# Nanobody edits against a Bacillaceae pleckstrin homology domain

A tyrosine stands on a strand of this target, a bacterial pleckstrin homology domain-containing protein from Bacillaceae, in a site that also offers a histidine, a lysine and a valine. The binder was a 115-residue nanobody. All structures and binding outcomes here were estimated by computation, and none was measured.

Target sequence: MKRISSQSYFTVKRRIEWNKQYSVEVQHSLDLFEDKIVTSSQSFFLKDVFDLSYKPFSTGTGILYLHTNQGVFPFQIQSNPQDFIEAFRVLK

Starting nanobody: QVQLQESGGGLVQPGGSLRLSCAASGSISDLDEMGWYRQPPGKQREWVATIDSDGDTRYADSVKGRFAISRDNAKNTVYLQMNDLKPEDTAVYYCNALLGLSESWGQGTQVTVSS

Structure prediction before any mutation:
């Protein structure tokens, strides 16, 4: 399947090394296909993703919400998701 | 975590109207979004409508033009005005709220559209 659009997101992992605790951002992607959205941990059939919404914190950062039949899934983003959301809306 | 309580469900004839309310235990003005989902008998839960912190609304195609979501920040309440109700609108309706990485759900209120 051809990837139509991609949106970067990150997760935060805590590391403890030599009695020091610090946080590491791990980068991932949401990949949009004609029939699905694929995340780092799971896939959603496109028919089961009802809507995408975005809450900005600052320019390009915020939370992208996937509204699905399994609930709402939040994704922390650092780039503007407008192109990804528009591509999704064209397919619906 | 915000607590949500739905009300206003009931039995109504086709073509009728109902207004659902979702009362929140705290301020809704800082929530990222609030919305309504529904679960028809024997079917999976489906999205109905959302309203974001700017007041922008979005609707499922099946309810556009018939349903209206709104909020009253002073009363910490979100509403779903349902007009021109059809038998396929029969479901348990759930309110939800989003803040950051967290979501909250109400207990649901039954709406039954039957002649």
């Amino acid at each position: 399947m051809k990837r139509i659009s991609s949106q970067s997101y990150f997760t935060v992992k805590r590391r403890i090394e030599w009695n020091k605790q610090y946080s590491v951002e791990v980068q991932h992607s949401l990949d949009l296909f004609e029939d699905k959205i694929v995340t780092s941990s799971q896939s959603f059939f496109l028919k089961d993703v009802f809507d995408l919404s975005y809450k900005p914190f600052s320019t390009g950062t915020g939370i992208l919400y996937l509204h699905t039949n399994q609930g709402v899934f939040p994704f922390q983003i650092q780039s503007n998701p407008q192109d990804f959301i528009e591509a999704f809306r064209v397919l619906k | 975590q915000v607590q949500l309580q739905e009300s206003g469900g009931g039995l109504v004839q086709p073509g009728g109207s109902l207004r659902l309310s979702c009362a929140a235990s705290g301020s809704i003005s800082d929530l990222d979004e609030m919305g309504w989902y529904r679960q028809p008998p024997g079917k999976q839960r489906e999205w109905v409508a959302t309203i974001d912190s700017d007041g922008d609304t979005r609707y499922a195609d099946s309810v556009k033009g018939r349903f209206a979501i709104s909020r009253d920040n002073a009363k910490n309440t979100v509403y779903l005005q349902m007009n021109d109700l059809k038998p396929e609108d029969t479901a348990v309706y759930y309110c939800n709220a989003l803040l950051g990485l967290s979501e909250s759900w109400g207990q649901g209120t039954q709406v039954t559209v039957s002649s």

Numbering runs sequentially along each chain rather than following an antibody scheme. Edited residues are always the binder's. Each variant was compared with the parent, the best design up to that point.

## Gln98 and Lys99

The first variant put glutamine in place of Leu98 and lysine in place of Leu99, both in CDR3. Leu98 lay against target Tyr65 and Val72, while Leu99 only grazed Tyr65. With these edits, the predicted complex was weaker. Both new residues kept the old contacts, but a polar amide probably suited the ring and valine less well.

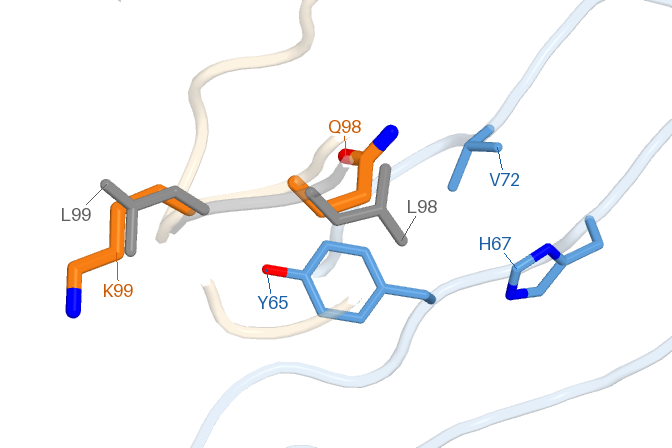
Gln98 and Lys99 with target Tyr65, His67 and Val72; old side chains are gray, new ones orange and target residues blue. These views use one predicted model apiece and draw its polar contacts as dashes; the discussion ignores those that don't recur across predictions.

## His32, Ser50 and Asn103

Histidine went in place of Asp32 (CDR1), serine in place of Thr50 (CDR2) and asparagine in place of Glu103 (CDR3). Asp32 had touched target Lys55 and hydrogen-bonded to Tyr65, Thr50 had brushed His67, and Glu103 had bonded to the Val72 backbone. Introducing these edits raised predicted affinity, and the variant became the parent.

In a shifted pose, His32 and Asn103 kept those hydrogen bonds, Asn103 also settled against target Gly71 and Val72, and Ser50 still brushed His67. Shedding negative charge may have helped, though no edit was isolated.

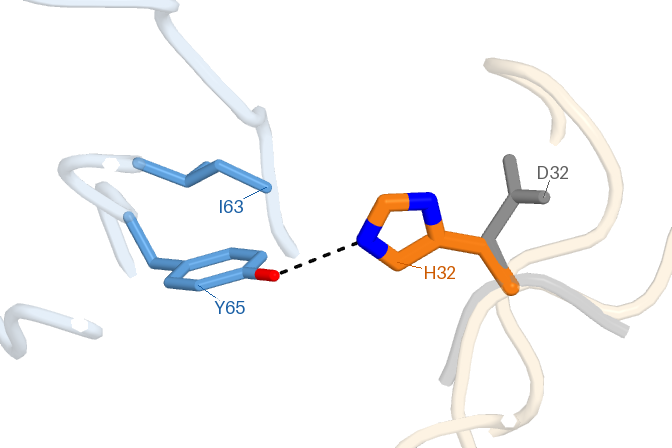
Histidine in place of Asp32 near target Ile63 and Tyr65, with the old binder laid onto the new pose.

## Asp32, Gly50 and Ile98

Next came aspartate in place of His32, glycine in place of Ser50 and isoleucine in place of Leu98. His32 had bonded to target Tyr65, Ser50 had skimmed His67, and Leu98 had covered Val72 and Pro74. The edits greatly weakened predicted binding. No reliable pose emerged, so contacts could not explain the loss.

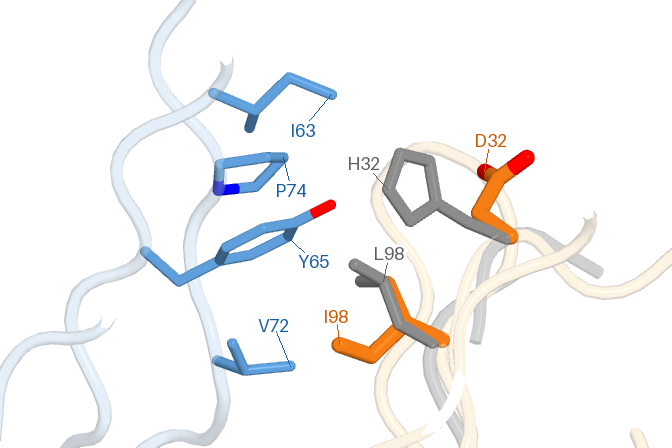
Asp32 and Ile98 laid onto the parent's pose, near target Ile63, Tyr65, Val72 and Pro74.

## Gln58 and Arg101

This variant carried glutamine in place of Arg58 (CDR2) and arginine in place of Leu101 (CDR3). Arg58 had bonded to target Ser53 and lain along Lys55 and Tyr65, while Leu101 met Pro74. The modelled complex was much weaker. Arg101 added a bond to the Pro74 backbone, but Gln58 hardly reached the target, suggesting that arginine's length mattered at 58.

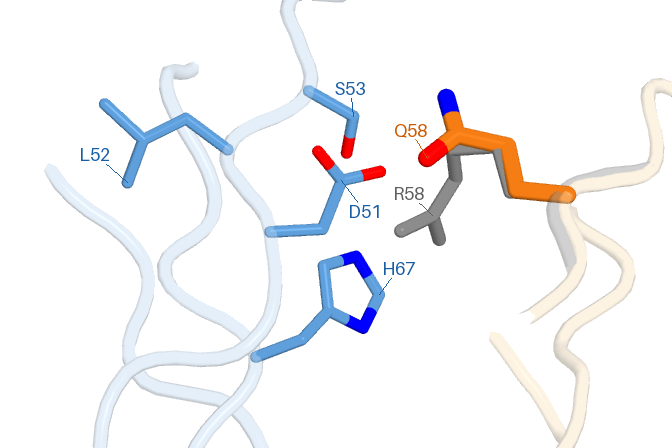
Glutamine in place of Arg58 near target Asp51, Leu52, Ser53 and His67, with the old binder laid onto the new pose.

## Met58, Val98 and Ile101

Methionine in place of Arg58 came with valine in place of Leu98 and isoleucine in place of Leu101. The arginine had bonded to target Ser53, and the leucines had covered Val72 and Pro74. Introducing the edits lowered expected affinity.

The binder docked differently, with Val98 on target Tyr65 and Val72, and Ile101 on Ile63, Pro74 and Gln76. Met58 only grazed Asp51, and its lack of a charged, hydrogen-bonding tip may have contributed.

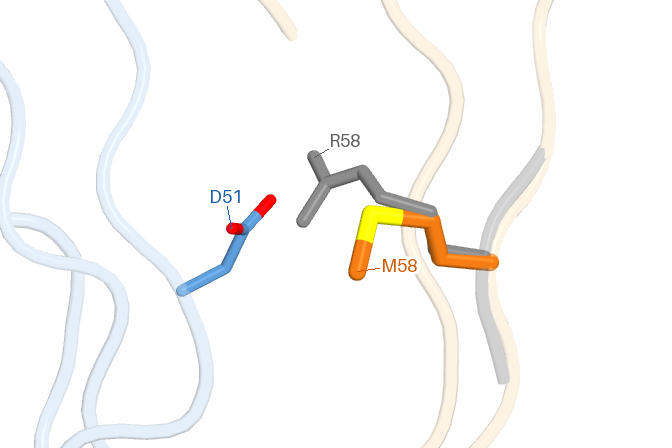
Methionine in place of Arg58 near target Asp51, with the old binder laid onto the new pose.

## Leu33 and Trp52

Leucine went in place of Glu33 (CDR1), which rested on target Tyr65, and tryptophan in place of Asp52 (CDR2), which formed a salt bridge with Lys55. The pair improved predicted binding and was carried forward.

Leu33 spanned target Tyr65 and Val72, and Trp52 spread over Ser53, Lys55 and Tyr65. Burying the tyrosine under nonpolar side chains probably outweighed the lost salt bridge.

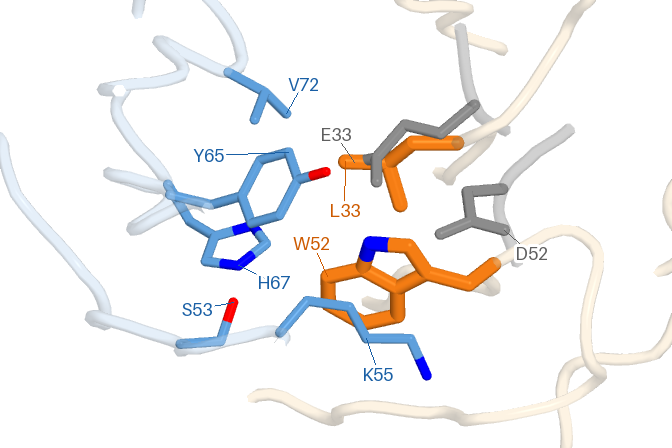
Trp52 and Leu33 with target Ser53, Lys55, Tyr65, His67 and Val72.

## Gly54 and Ile96

Glycine in place of Asp54 (CDR2) was paired with isoleucine in place of Asn96 (CDR3). Asp54 had a salt bridge to target Lys55, and Asn96 lightly touched Gly71 and Val72. With both edits, the computed complex was tighter, and this became the parent.

Gly54 made no lasting contact, while Ile96 rested on target Gly71, and the binder's Tyr37 gained a bond to the Thr68 backbone. A closer fit to that loop may explain the gain.

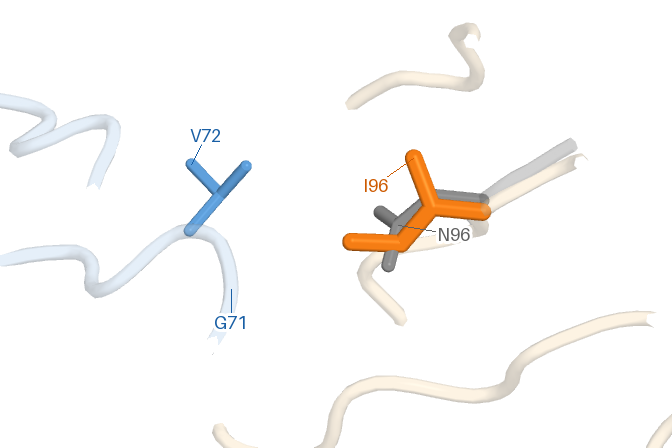
Isoleucine in place of Asn96 beside target Gly71 and Val72.

## Pro58, Leu100 and Pro103

Proline went in place of both Arg58 and Asn103, and leucine in place of Gly100 (CDR3). Arg58 by now bonded to target Asp51 and Ser53, Asn103 bonded to the Val72 backbone, and Gly100 brushed Pro74. Introducing these edits sharply lowered predicted affinity, leaving no trustworthy pose. Proline cannot donate hydrogen bonds and constrains the backbone, either of which could have hurt.

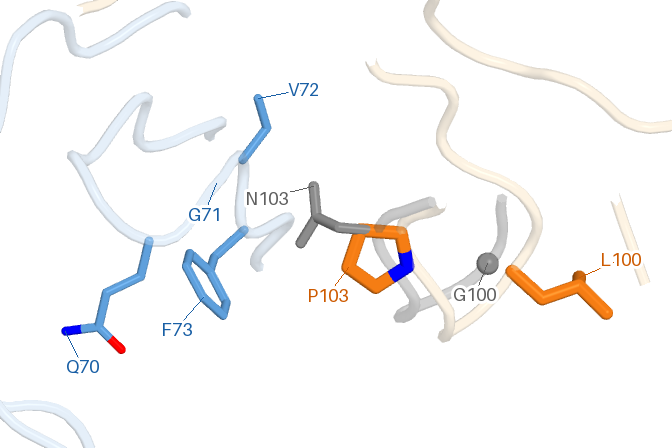
Leu100 and Pro103 laid onto the parent's pose, near target Gln70, Gly71, Val72 and Phe73.

## Ile98 and Lys103

Here isoleucine stood in place of Leu98, which touched target Tyr65, Val72 and Pro74, and lysine in place of Asn103, which met Gly71 and the Val72 backbone. The edits weakened predicted binding considerably.

The pose moved, Ile98 missed target Pro74, and Lys103 kept only the backbone bond. The binder's Leu33 also left the target's Tyr65 and Val72. Shape at 98 may have mattered as well as hydrophobicity.

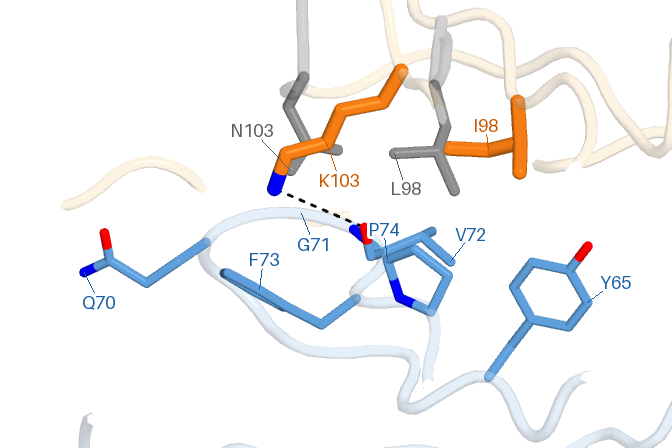
Ile98 and Lys103 with target Tyr65, Gln70, Gly71, Val72, Phe73 and Pro74.

## Pro98 and Lys101

Proline in place of Leu98 and lysine in place of Leu101 changed both leucines resting on target Pro74. The predicted complex was weaker. Pro98 reached only target Val72, Lys101 merely skimmed Phe73, and the binder's His32 lost Tyr65. Uncovering this nonpolar patch was a likely cost.

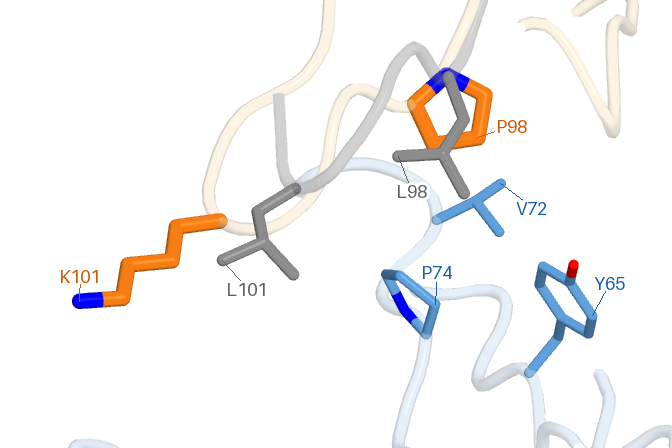
Pro98 and Lys101 with target Tyr65, Val72 and Pro74.

## Phe33, Glu98 and Thr100

This variant had phenylalanine in place of Leu33, glutamate in place of Leu98 and threonine in place of Gly100. Both leucines had touched target Tyr65 and Val72, and Gly100 had grazed Pro74. Introducing the edits greatly lowered modelled affinity.

Phe33 kept only target Val72, Glu98 kept only Pro74, and Thr100 found no stable partner. Lost packing on Tyr65, and a charge against nonpolar surface, were plausible causes.

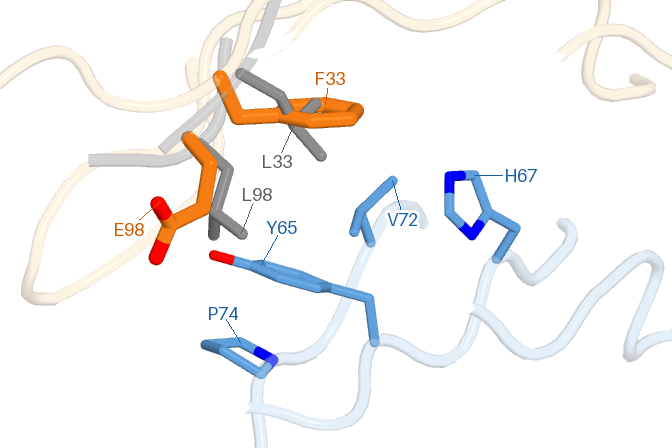
Glu98 and Phe33 with target Tyr65, His67, Val72 and Pro74.

## Ser32 and Leu103

Serine went in place of His32, which bonded to target Tyr65, and leucine in place of Asn103, which bonded to the Val72 backbone. The pair weakened predicted binding. Ser32 scarcely reached the tyrosine, and Leu103 lay on target Gly71 and Val72 without a hydrogen bond. The added packing apparently did not repay the lost bonds.

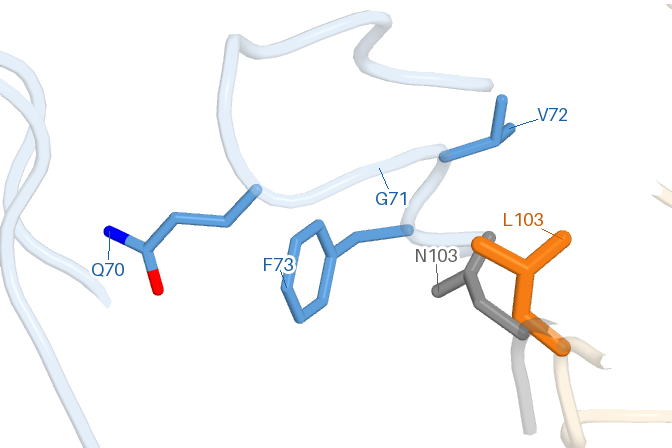
Leucine in place of Asn103 beside target Gln70, Gly71, Val72 and Phe73.

## Glu33, Thr50 and Asp52

Glutamate in place of Leu33, threonine in place of Ser50 and aspartate in place of Trp52 restored starting residues. Leu33 had covered target Tyr65 and Val72, Ser50 had bonded to His67, and Trp52 had spanned Ser53, Lys55, Tyr65 and His67. The computed complex was far weaker.

In a shifted pose, Glu33 bonded to target Ser53 and His67, Thr50 only brushed His67, and Asp52 had no consistent contact. The new bonds seemingly could not replace the nonpolar cover.

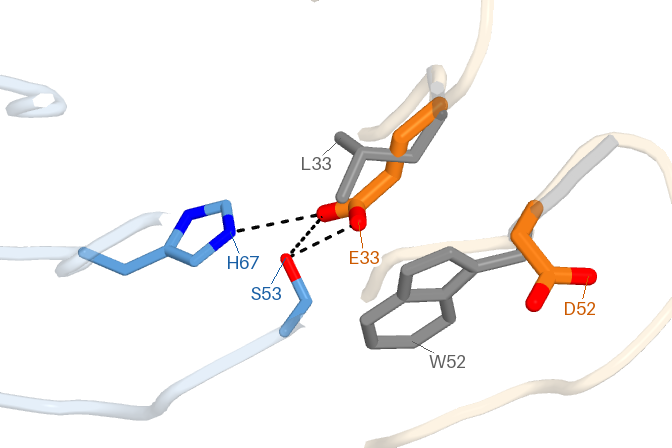
Glu33 and Asp52 near target Ser53 and His67, with the old binder laid onto the new pose.

## Ala50 and Leu56

Alanine went in place of Ser50, the partner of target His67, and leucine in place of Asp56 (CDR2), which formed a salt bridge with Lys55. Introducing the pair lowered expected affinity steeply. Neither new residue held a contact, so either lost polar interaction, or both, may have mattered.

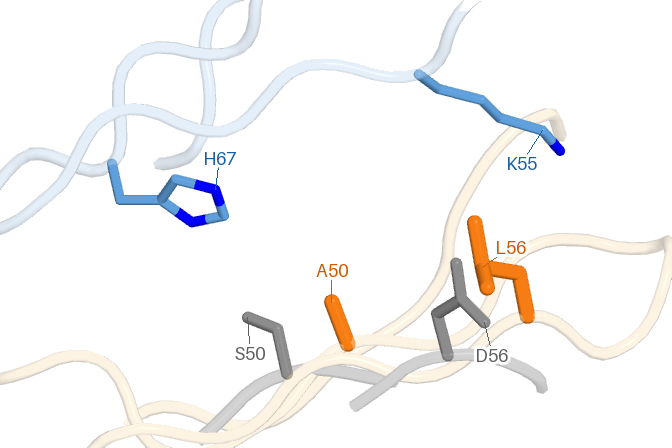
Ala50 and Leu56 with target Lys55 and His67.

## Asp52 and Glu103

Aspartate in place of Trp52 came with glutamate in place of Asn103. The tryptophan had covered target Tyr65 and its neighbors, and the asparagine had met Gly71 and Val72. The edits greatly weakened predicted binding.

The pose shifted, and Glu103 kept the bond to the target's Val72 backbone, but Asp52 again held nothing. This pointed toward the missing ring, although the added charge at 103 could have contributed.

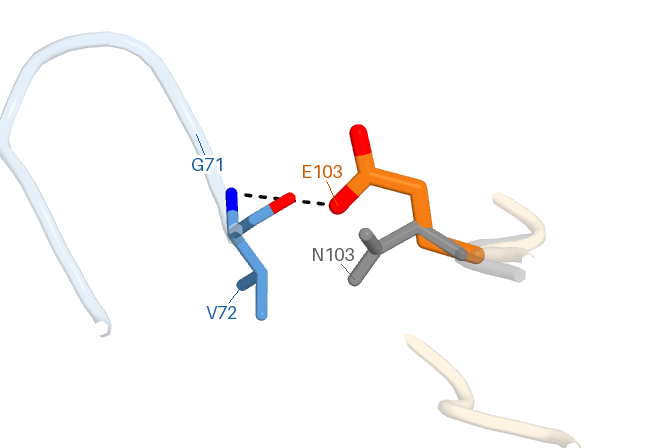
Glutamate in place of Asn103 near target Gly71 and Val72, with the old binder laid onto the new pose.

## Phe52 and Ala100

Phenylalanine went in place of Trp52, which spanned target Ser53, Lys55, Tyr65 and His67, and alanine in place of Gly100, which grazed Pro74. The predicted complex was about as tight as before, and the parent was kept. Phe52 retained all but the His67 contact, and Ala100 stayed marginal, so a smaller aromatic ring appeared sufficient.

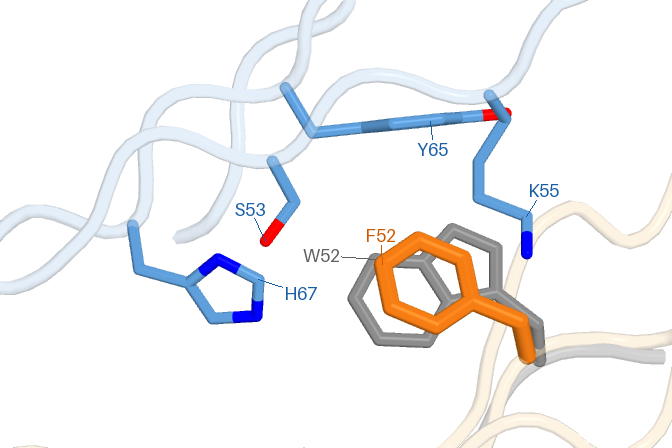
Phenylalanine in place of Trp52 with target Ser53, Lys55, Tyr65 and His67.

## Ser58, Thr100 and Leu103

This variant put serine in place of Arg58, threonine in place of Gly100 and leucine in place of Asn103. The old residues had, respectively, bonded to target Asp51 and Ser53, brushed Pro74, and bonded to the Val72 backbone. Introducing the edits sharply lowered predicted affinity. No dependable pose remained to show why, though lost polar anchors were a plausible cause.

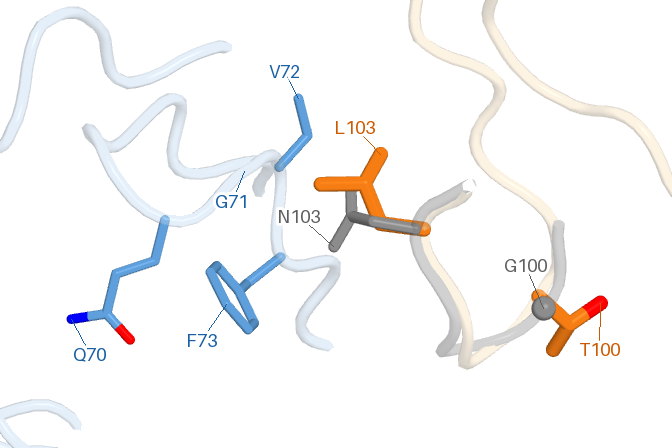
Leu103 and Thr100 laid onto the parent's pose, near target Gln70, Gly71, Val72 and Phe73.

## The resulting design

The best design carried His32, Leu33, Ser50, Trp52, Gly54, Ile96 and Asn103. It was predicted to bind far better than the start, with a confidently modelled interface.

Final sequence: QVQLQESGGGLVQPGGSLRLSCAASGSISDLHLMGWYRQPPGKQREWVASIWSGGDTRYADSVKGRFAISRDNAKNTVYLQMNDLKPEDTAVYYCIALLGLSNSWGQGTQVTVSS

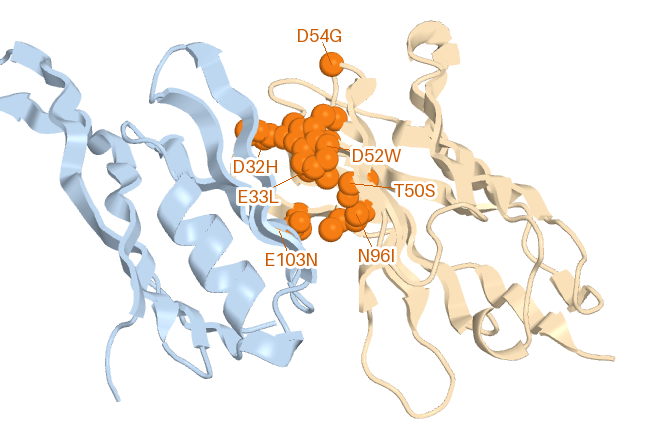
The whole final complex, with the target pale blue, the binder pale orange and side chains that differ from the start as orange spheres.

## What this target wants

Because edits came in groups, these preferences are inferences. The predictions favored nonpolar cover over target Tyr65, Val72 and Pro74, supplied by the binder's Leu33, Leu98, Leu101 and an aromatic residue at 52, either tryptophan or phenylalanine.

Around that patch, they favored polar partners: binder His32 for target Tyr65, Ser50 for His67, Asp56 for Lys55, Arg58 for Asp51 and Ser53, and Asn103 for the Val72 backbone. Binder Ile96 and the unedited framework residues Tyr37, Trp47 and Trp105 covered target Gly71 and Phe50 between them.

The predictions disfavored acidic residues at binder positions 33, 52 and 98, and anything larger than alanine at 100. Every variant that replaced Arg58 or Leu98 was predicted to bind worse, even with isoleucine or valine at 98.